Mutating a nanobody against a bacterial HicB-like antitoxin

Target, a bacterial HicB-like antitoxin domain-containing protein: MRYLIVIEKTDTGYSAYSPDLSGCVATGATEVEVTQNMQEAIAFHLEGLQLEGLEIPQPSVSSAYVEIAA

Starting nanobody, numbered sequentially like the target: QVQLVESGGGSVQAGGSLRLSCAASGRTDSINAYAWFRQAPGKERENVAVIDSSNGRTYYAESVKGRFTISRDNAKNTVYLQMNSLKPEDTAVYYCAAGDRTYYTVYYERFYDYWGQGTQVTVSS

The two are predicted to dock like this:
């Protein structure tokens, strides 16, 4: 099962979130680190939903780059 | 460490507005999220609103969406909760919280290590 994550550069490194998983957030000094931290955050988030008997949001978001004429 | 002091609580009639303030001091440069939680008598403490201090994103409990706004003044190290269209169900002790973890689910209090003492909000009909 794969969730899309969005990685943003910040003043102190990187921040990540997933559009399918509201409130699931990670930070890291590098893109690799924030990705690893985000994987742990998602695992924790899904475990919490399961323990509370809540529906697990299924991956439904995709991303694309579009080119714009300068 | 980090210290949080809430202010701005009080009594208001239903439909009214209040603005809560949370002054943060200490080692605040490592804080990744600030949050407001509330606890009504006899109930579990619940998340109300969160602001991510790295990118400014905000998150709200469904019960307050469209009525409450969390914001942050970086120069003053102060987080605000603007509460509009207040209902008697909003009566609670409101707590400011902060966390410096590298990952978290913003809604769960276990991810916030720093807490204020709380400020009472009472909404009468």
């Amino acid at each position: 099962m794969r969730y899309l994550i969005v990685i943003e550069k910040t003043d102190t490194g990187y921040s990540a979130y997933s559009p399918d998983l509201s409130g699931c957030v990670a930070t890291g000094a590098t893109e690799v680190e924030v990705t690893q931290n985000m994987q742990e955050a998602i695992a924790f988030h899904l475990e919490g939903l399961q323990l509370e008997g809540l529906e697990i949001p299924q991956p439904s978001v995709s991303s694309a780059y579009v080119e714009i004429a300068a | 460490q980090v210290q949080l002091v809430e202010s701005g609580g009080g009594s208001v009639q239903a439909g009214g507005s209040l603005r809560l303030s949370c002054a943060a001091s200490g080692r605040t440069d490592s804080i990744n999220a600030y949050a407001w939680f509330r606890q009504a008598p006899g109930k579990e403490r619940e998340n109300v609103a969160v602001i991510d201090s790295s990118n400014g994103r905000t998150y709200y409990a469904e019960s307050v969406k469209g009525r409450f706004t969390i914001s942050r003044d970086n120069a003053k190290n102060t987080v605000y909760l603007q509460m509009n269209s207040l209902k008697p169900e909003d009566t609670a002790v409101y707590y400011c919280a902060a966390g410096d973890r590298t990952y978290y689910t913003v809604y769960y209090e276990r991810f916030y290590d720093y807490w204020g003492q709380g400020t009472q909000v009472t909404v009468s009909s």

All structures and binding effects here are computed estimates that experiments would have to confirm.

Mutant 1. Binding was modelled for Y59F, which neither helped nor hurt. In the nanobody's CDR2, Y59 had rested against target G23. Without its hydroxyl, the ring also reached target S22 and V25, but nanobody Y107 lost its hydrogen bond to S22. Gain and loss may have cancelled, and the starting design remained the incumbent.

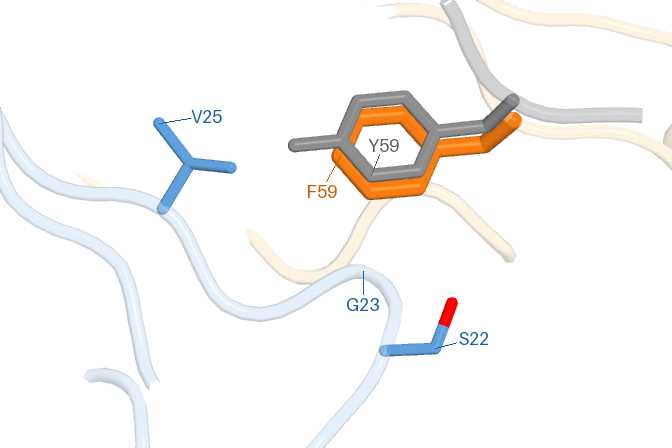
Y59F beside target S22, G23 and V25, with the old side chain gray, the new one orange and target residues blue. Throughout, dashed lines are the polar contacts of just the one model drawn; the text follows the consensus of the predictions, so the two can differ.

Mutant 2. The R57F/Y103E variant showed poorer predicted binding and was dropped. R57, in CDR2, had formed a salt bridge with target E8 and both hydrogen-bonded to and leaned on target Y17. Y103, in CDR3, had covered target A26, E40, A41 and F44. The mutant could not be placed reliably. Phenylalanine cannot form a salt bridge, and glutamate might be repelled by E40, so either could have been responsible.

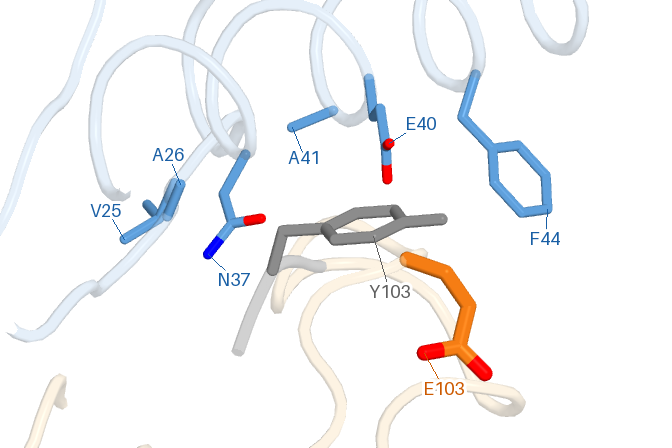
Y103E laid onto the earlier design's pose, near target A26, E40, A41 and F44.

Mutant 3. On a quick computed pass, T105P/F111Y seemed to hurt binding. These CDR3 positions had met a target helix, T105 at H45 and F111 at F44, and the mutant had no dependable binding geometry. Proline restricts the backbone and tyrosine adds a polar hydroxyl, but their effects were not separated. Neither was kept.

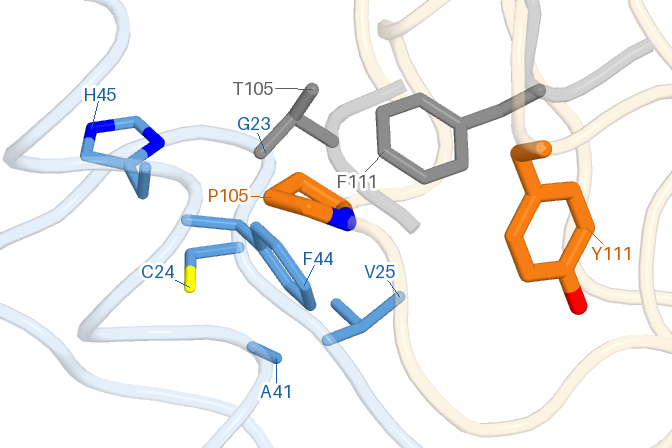
T105P/F111Y near target A41, F44 and H45.

Mutant 4. Binding was modelled for R57D/T105K, which hurt it, so the incumbent stayed. Again the placement was uncertain. Aspartate put a negative charge where arginine had paired with target E8, while lysine put a long, charged chain where threonine had fitted against target H45. Both were plausible liabilities.

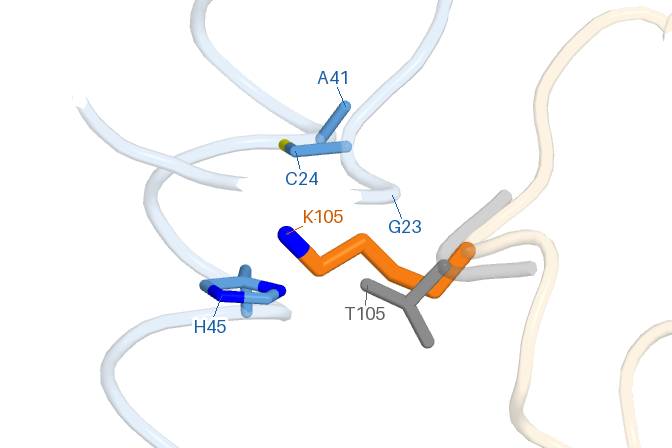
T105K laid onto the earlier design's pose, near target A41 and H45.

Mutant 5. The D52I/T102S variant showed far better predicted binding and became the incumbent. In CDR2, D52 had grazed target S15 and V25, and isoleucine only brushed V25. In CDR3, S102 kept the backbone-to-backbone hydrogen bond with target T27 but lost a further backbone bond. Nanobody Y59 gained contact with V25. These modest changes did not explain so large a gain, though removing a charge beside hydrophobic V25 may have contributed.

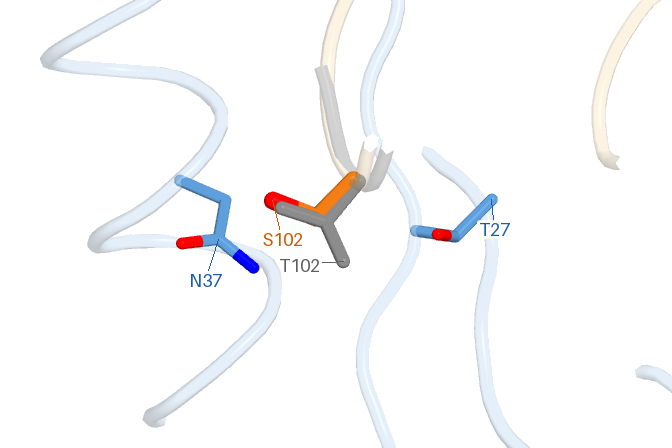
T102S beside target T27 and N37.

Mutant 6. On a quick computed pass, Y104W seemed binding-neutral and was not kept. This CDR3 residue lay against target V25 and paired with its backbone. Tryptophan did both and extended to target T27. Elsewhere, nanobody V106 reached V25, Y108 reached target E52, and T105 traded packing against target H45 for a hydrogen bond. The larger ring fitted without evident benefit.

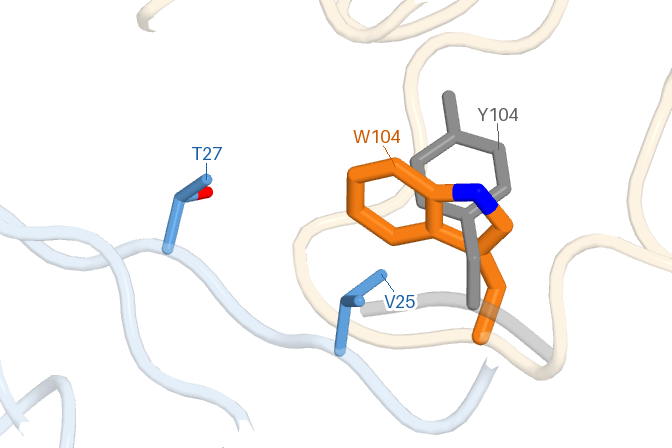
Y104W beside target V25 and T27.

Mutant 7. Binding was modelled for S102N/Y103I, which helped, making this the incumbent. N102 preserved the backbone pairing with target T27 and added a hydrogen bond and close contact there. I103 gave up target A26 and F44, settling against N37, E40 and A41 on the helix. Nanobody I52 moved snugly against V25, T105 hydrogen-bonded to H45, and Y107 shifted from S22 and G23 toward H45. An amide by the strand and a compact hydrophobe on the helix may both have suited, but neither was tested alone.

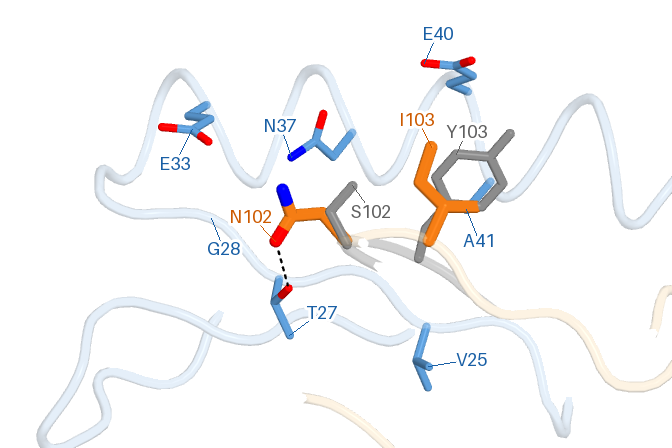
S102N/Y103I near target T27, N37, E40 and A41.

Mutant 8. The N32G/Y107R variant showed far poorer predicted binding and was discarded. N32, in CDR1, had only skimmed target T27, and glycine made no lasting contact. Y107, in CDR3, had lain across target H45, G48, L49 and L54. Arginine kept H45 and L49 and formed a salt bridge with target E52, while nanobody T105 lost its packing against F44 and H45. The new charge pair apparently could not offset lost hydrophobic contact, although glycine may also have loosened CDR1.

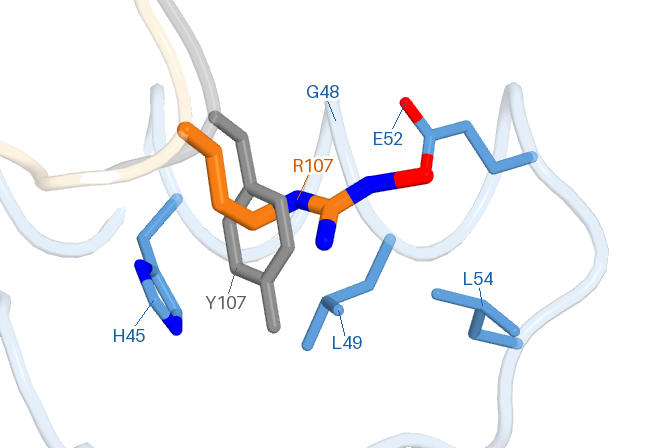
Y107R among target H45, G48, L49, E52 and L54.

Mutant 9. On a quick computed pass, S54N seemed to leave binding unchanged. In CDR2, serine and asparagine both rested against T10 in a target loop. One small polar residue apparently served as well as the other, and serine stayed.

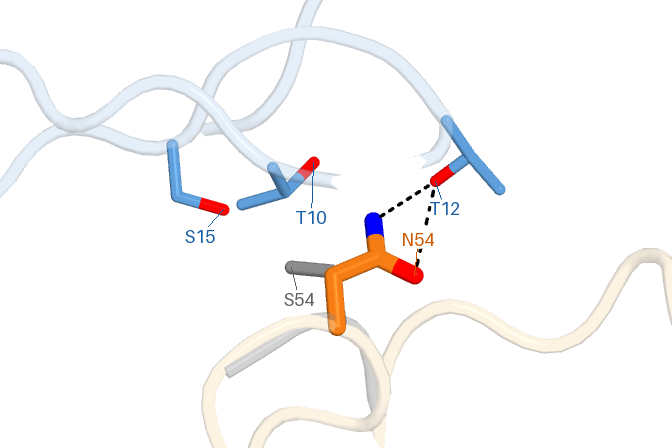
S54N near target T10, T12 and S15.

Mutant 10. Binding was modelled for N55R/Y108R, which neither helped nor hurt. In CDR2, position 55 exchanged a hydrogen bond to target E8 for contact with K9 and T10. In CDR3, position 108 lost target F44 and a hydrogen bond to E47, kept G48 and gained a salt bridge with E52. With smaller gains and losses nearby, this looked like an even trade, and the incumbent stood.

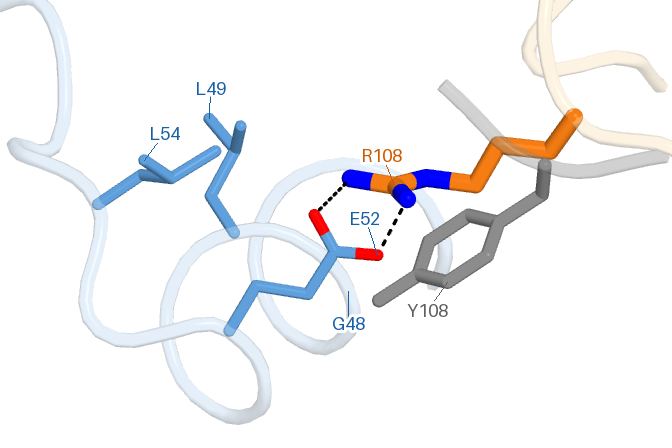
Y108R near target G48, L49 and E52, with the old nanobody laid onto the new pose.

Mutant 11. The I52G/S54Y variant showed far poorer predicted binding and was rejected. Glycine abandoned the contact I52 had made with target V25, and nanobody Y59 also slipped off V25, picking up S22. Y54 touched target T10 as serine had. Uncovering V25 was a plausible cause, though the bulky tyrosine could have shared the blame.

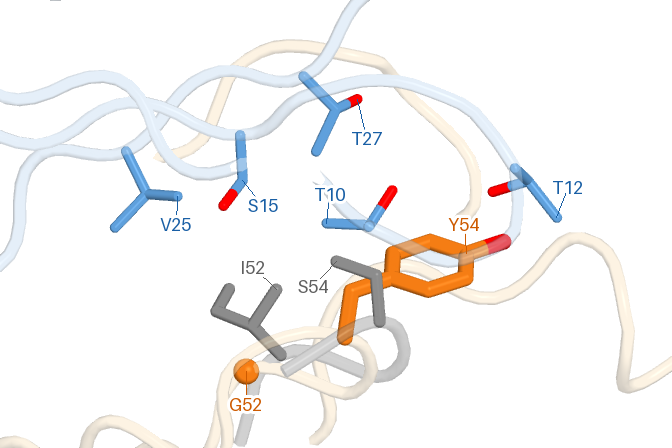
I52G/S54Y near target T10, S15, V25 and T27.

Mutant 12. On a quick computed pass, R57G seemed to hurt binding badly, so arginine stayed. The salt bridge to target E8 vanished, along with the hydrogen bond and packing against target Y17, and glycine offered nothing in return. This single mutation isolated the importance of position 57, where a long, positive side chain could serve both the acid and the aromatic ring.

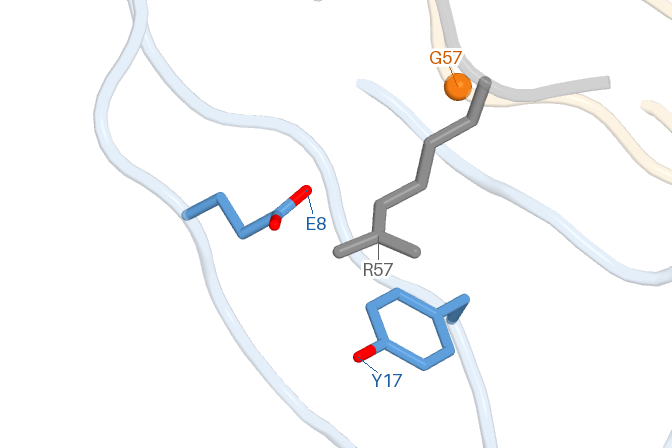
R57G opposite target E8 and Y17.

Mutant 13. Binding was modelled for Y104S, which hurt it severely. Tyrosine had covered target V25 while pairing with its backbone, but with serine no trustworthy complex emerged. Serine can make the same backbone bond, so the cause was unclear, and Y104 was retained.

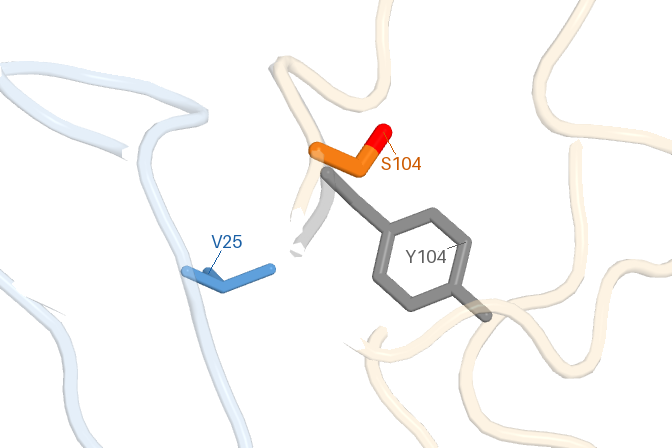
Y104S beside target V25.

Mutant 14. The R57K/Y104G variant showed essentially unchanged predicted binding and was not adopted. K57 still lay along target Y17, without the hydrogen bond or the E8 salt bridge. G104 kept the backbone pairing with target V25. Nanobody I52 and Y59 left V25, while V106 reached it and I103 reached F44. In this combination, neither the salt bridge nor the ring at 104 was indispensable. The contacts did not explain why glycine was tolerated when serine was not.

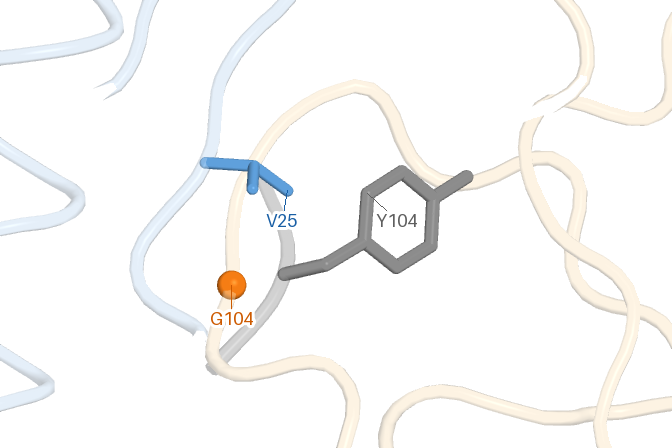
Y104G beside target V25.

Mutant 15. On a quick computed pass, S54I/Y107W seemed to hurt binding and was set aside. I54 added target S15 and T27 to the T10 contact. W107 left target H45, G48, L49 and L54 for S22 and G23, hydrogen-bonding to the S22 backbone. Nanobody T105 and Y108 both lost F44, and Y108 lost its bond to E47. A looser hold on the helix may have outweighed the additions.

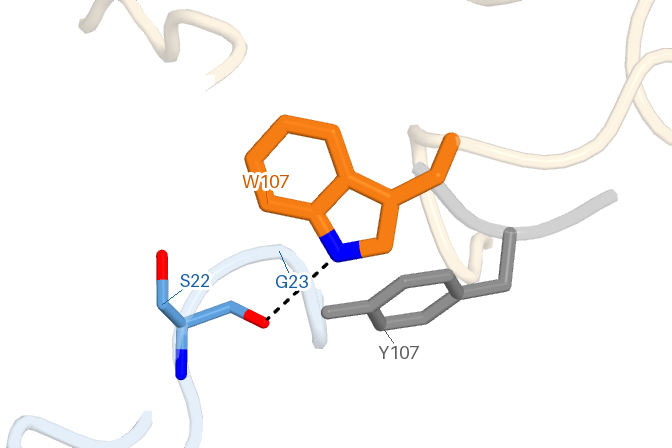
Y107W beside target S22 and G23, with the old nanobody laid onto the new pose.

Mutant 16. Binding was modelled for T105V, which helped, giving a new incumbent. Swapping threonine's hydroxyl for a methyl sacrificed the hydrogen bond to target H45 but kept the packing against F44 and H45 and added A41. A nonpolar residue of the same shape probably suited this hydrophobic helix face better. Nanobody S54 also gained a hydrogen bond to S15, V106 reached V25, and Y107 left H45 and G48 to hydrogen-bond with S22 again.

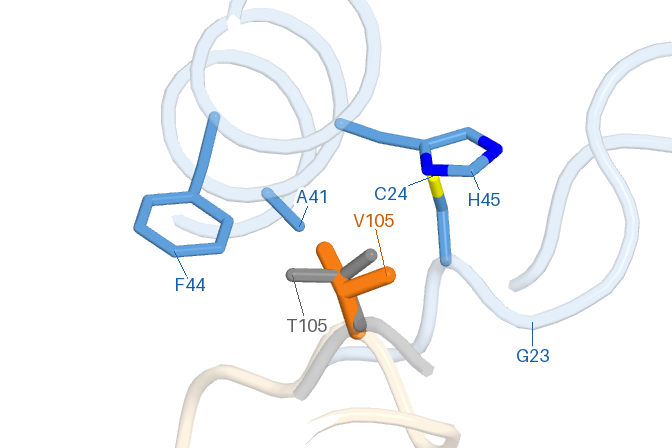
T105V against target A41, F44 and H45.

Mutant 17. The Y59V/R101S variant showed poorer predicted binding and was not kept. V59 held target G23 but lost V25, while CDR3 position 101 only grazed target T27 with either residue. Despite some new packing elsewhere, the hydrogen bonds from nanobody S54 to S15 and from R57 to Y17 disappeared. The smaller residue at 59 may have supported CDR2 less well, though R101S could also have mattered.

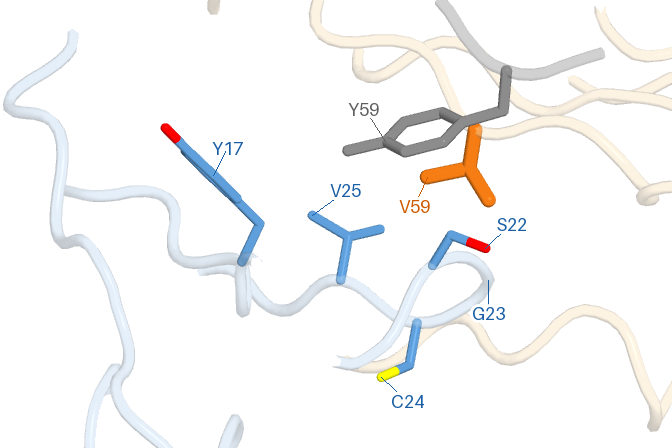
Y59V near target Y17, G23 and V25.

Mutant 18. On a quick computed pass, S54T/N102T seemed binding-neutral, leaving the incumbent in place. T54 kept the hydrogen bond to target S15 but lost T10. T102 kept the backbone pairing with target T27 without asparagine's extra hydrogen bond, suggesting that the extra bond was dispensable here.

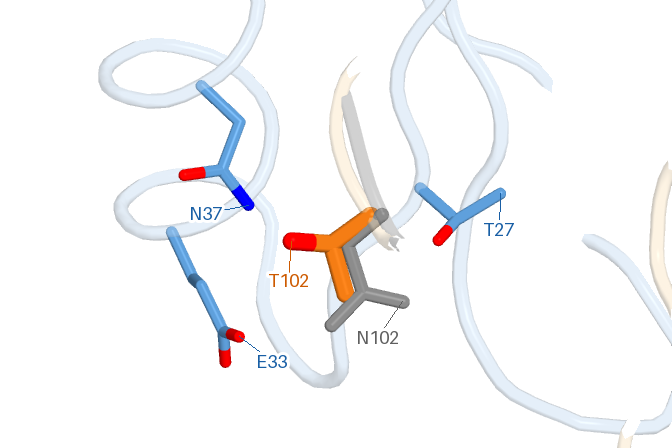
N102T near target T27, E33 and N37.

Mutant 19. Binding was modelled for Y59V/Y107L, which hurt it greatly, and both mutations were dropped. This time V59 kept target G23 and V25. L107 moved to target G48 and L49, giving up tyrosine's hydrogen bonds to S22 and its contact with S22 and G23. Nanobody S54 lost its bond to S15, although N55 gained one. The fall exceeded that of mutant 17, hinting at a cost from leucine, but neither mutation was isolated.

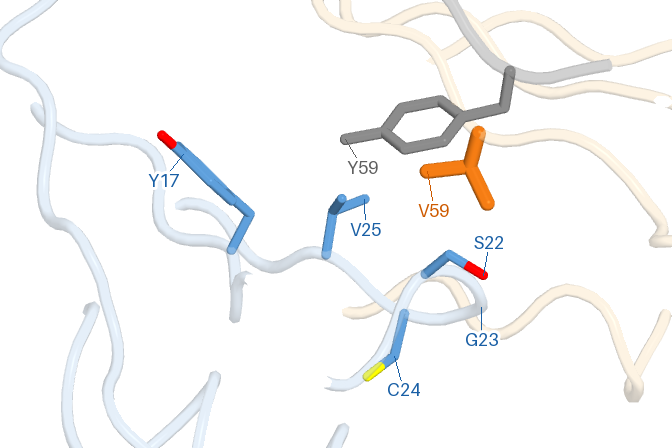
Y59V near target S22, G23 and V25.

The best design overall was mutant 16, carrying D52I/T102N/Y103I/T105V. It had a confidently modelled interface and far better predicted binding than the start.

Its sequence: QVQLVESGGGSVQAGGSLRLSCAASGRTDSINAYAWFRQAPGKERENVAVIISSNGRTYYAESVKGRFTISRDNAKNTVYLQMNSLKPEDTAVYYCAAGDRNIYVVYYERFYDYWGQGTQVTVSS

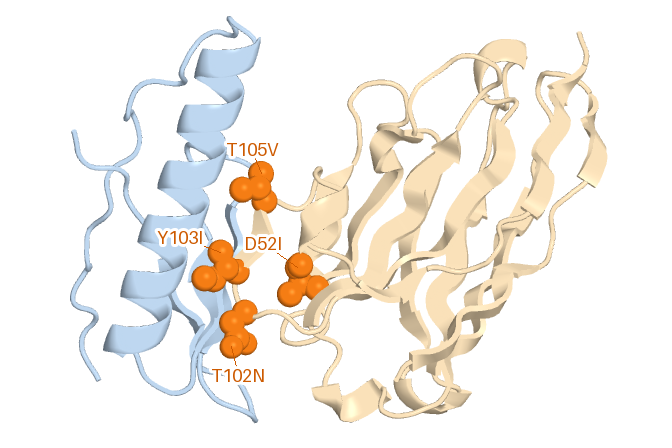
The whole final complex, with the target pale blue, the nanobody pale orange and side chains that differ from the start as orange spheres.

For this target, the predictions favored a CDR3 whose backbone at 102, 104 and 106 paired with target T27, V25 and G23. Small polar residues served at 102, while 104 accepted tyrosine, tryptophan and, alongside R57K, glycine. Against the target helix they favored compact hydrophobes: valine at 105 on A41, F44 and H45, and, less certainly, isoleucine at 103 on N37, E40 and A41. Nanobody Y108, R110 and F111 also covered F44. Tyrosine was preferred at 107, where it ended up bonded to target S22, as every mutant replacing it fared worse.

In CDR2, the predictions favored a long, positive residue at 57 facing target E8 and Y17, isoleucine at 52 and an aromatic at 59 around V25, and a small polar residue at 54 near T10 and S15. The clearest changes to avoid were R57G and Y104S. Evidence from paired mutations also argued against an acid at 57 or 103, phenylalanine at 57, proline or lysine at 105, glycine at 52, bulky residues at 54 and valine at 59. Neither mutant that gained a salt bridge to target E52 improved predicted binding.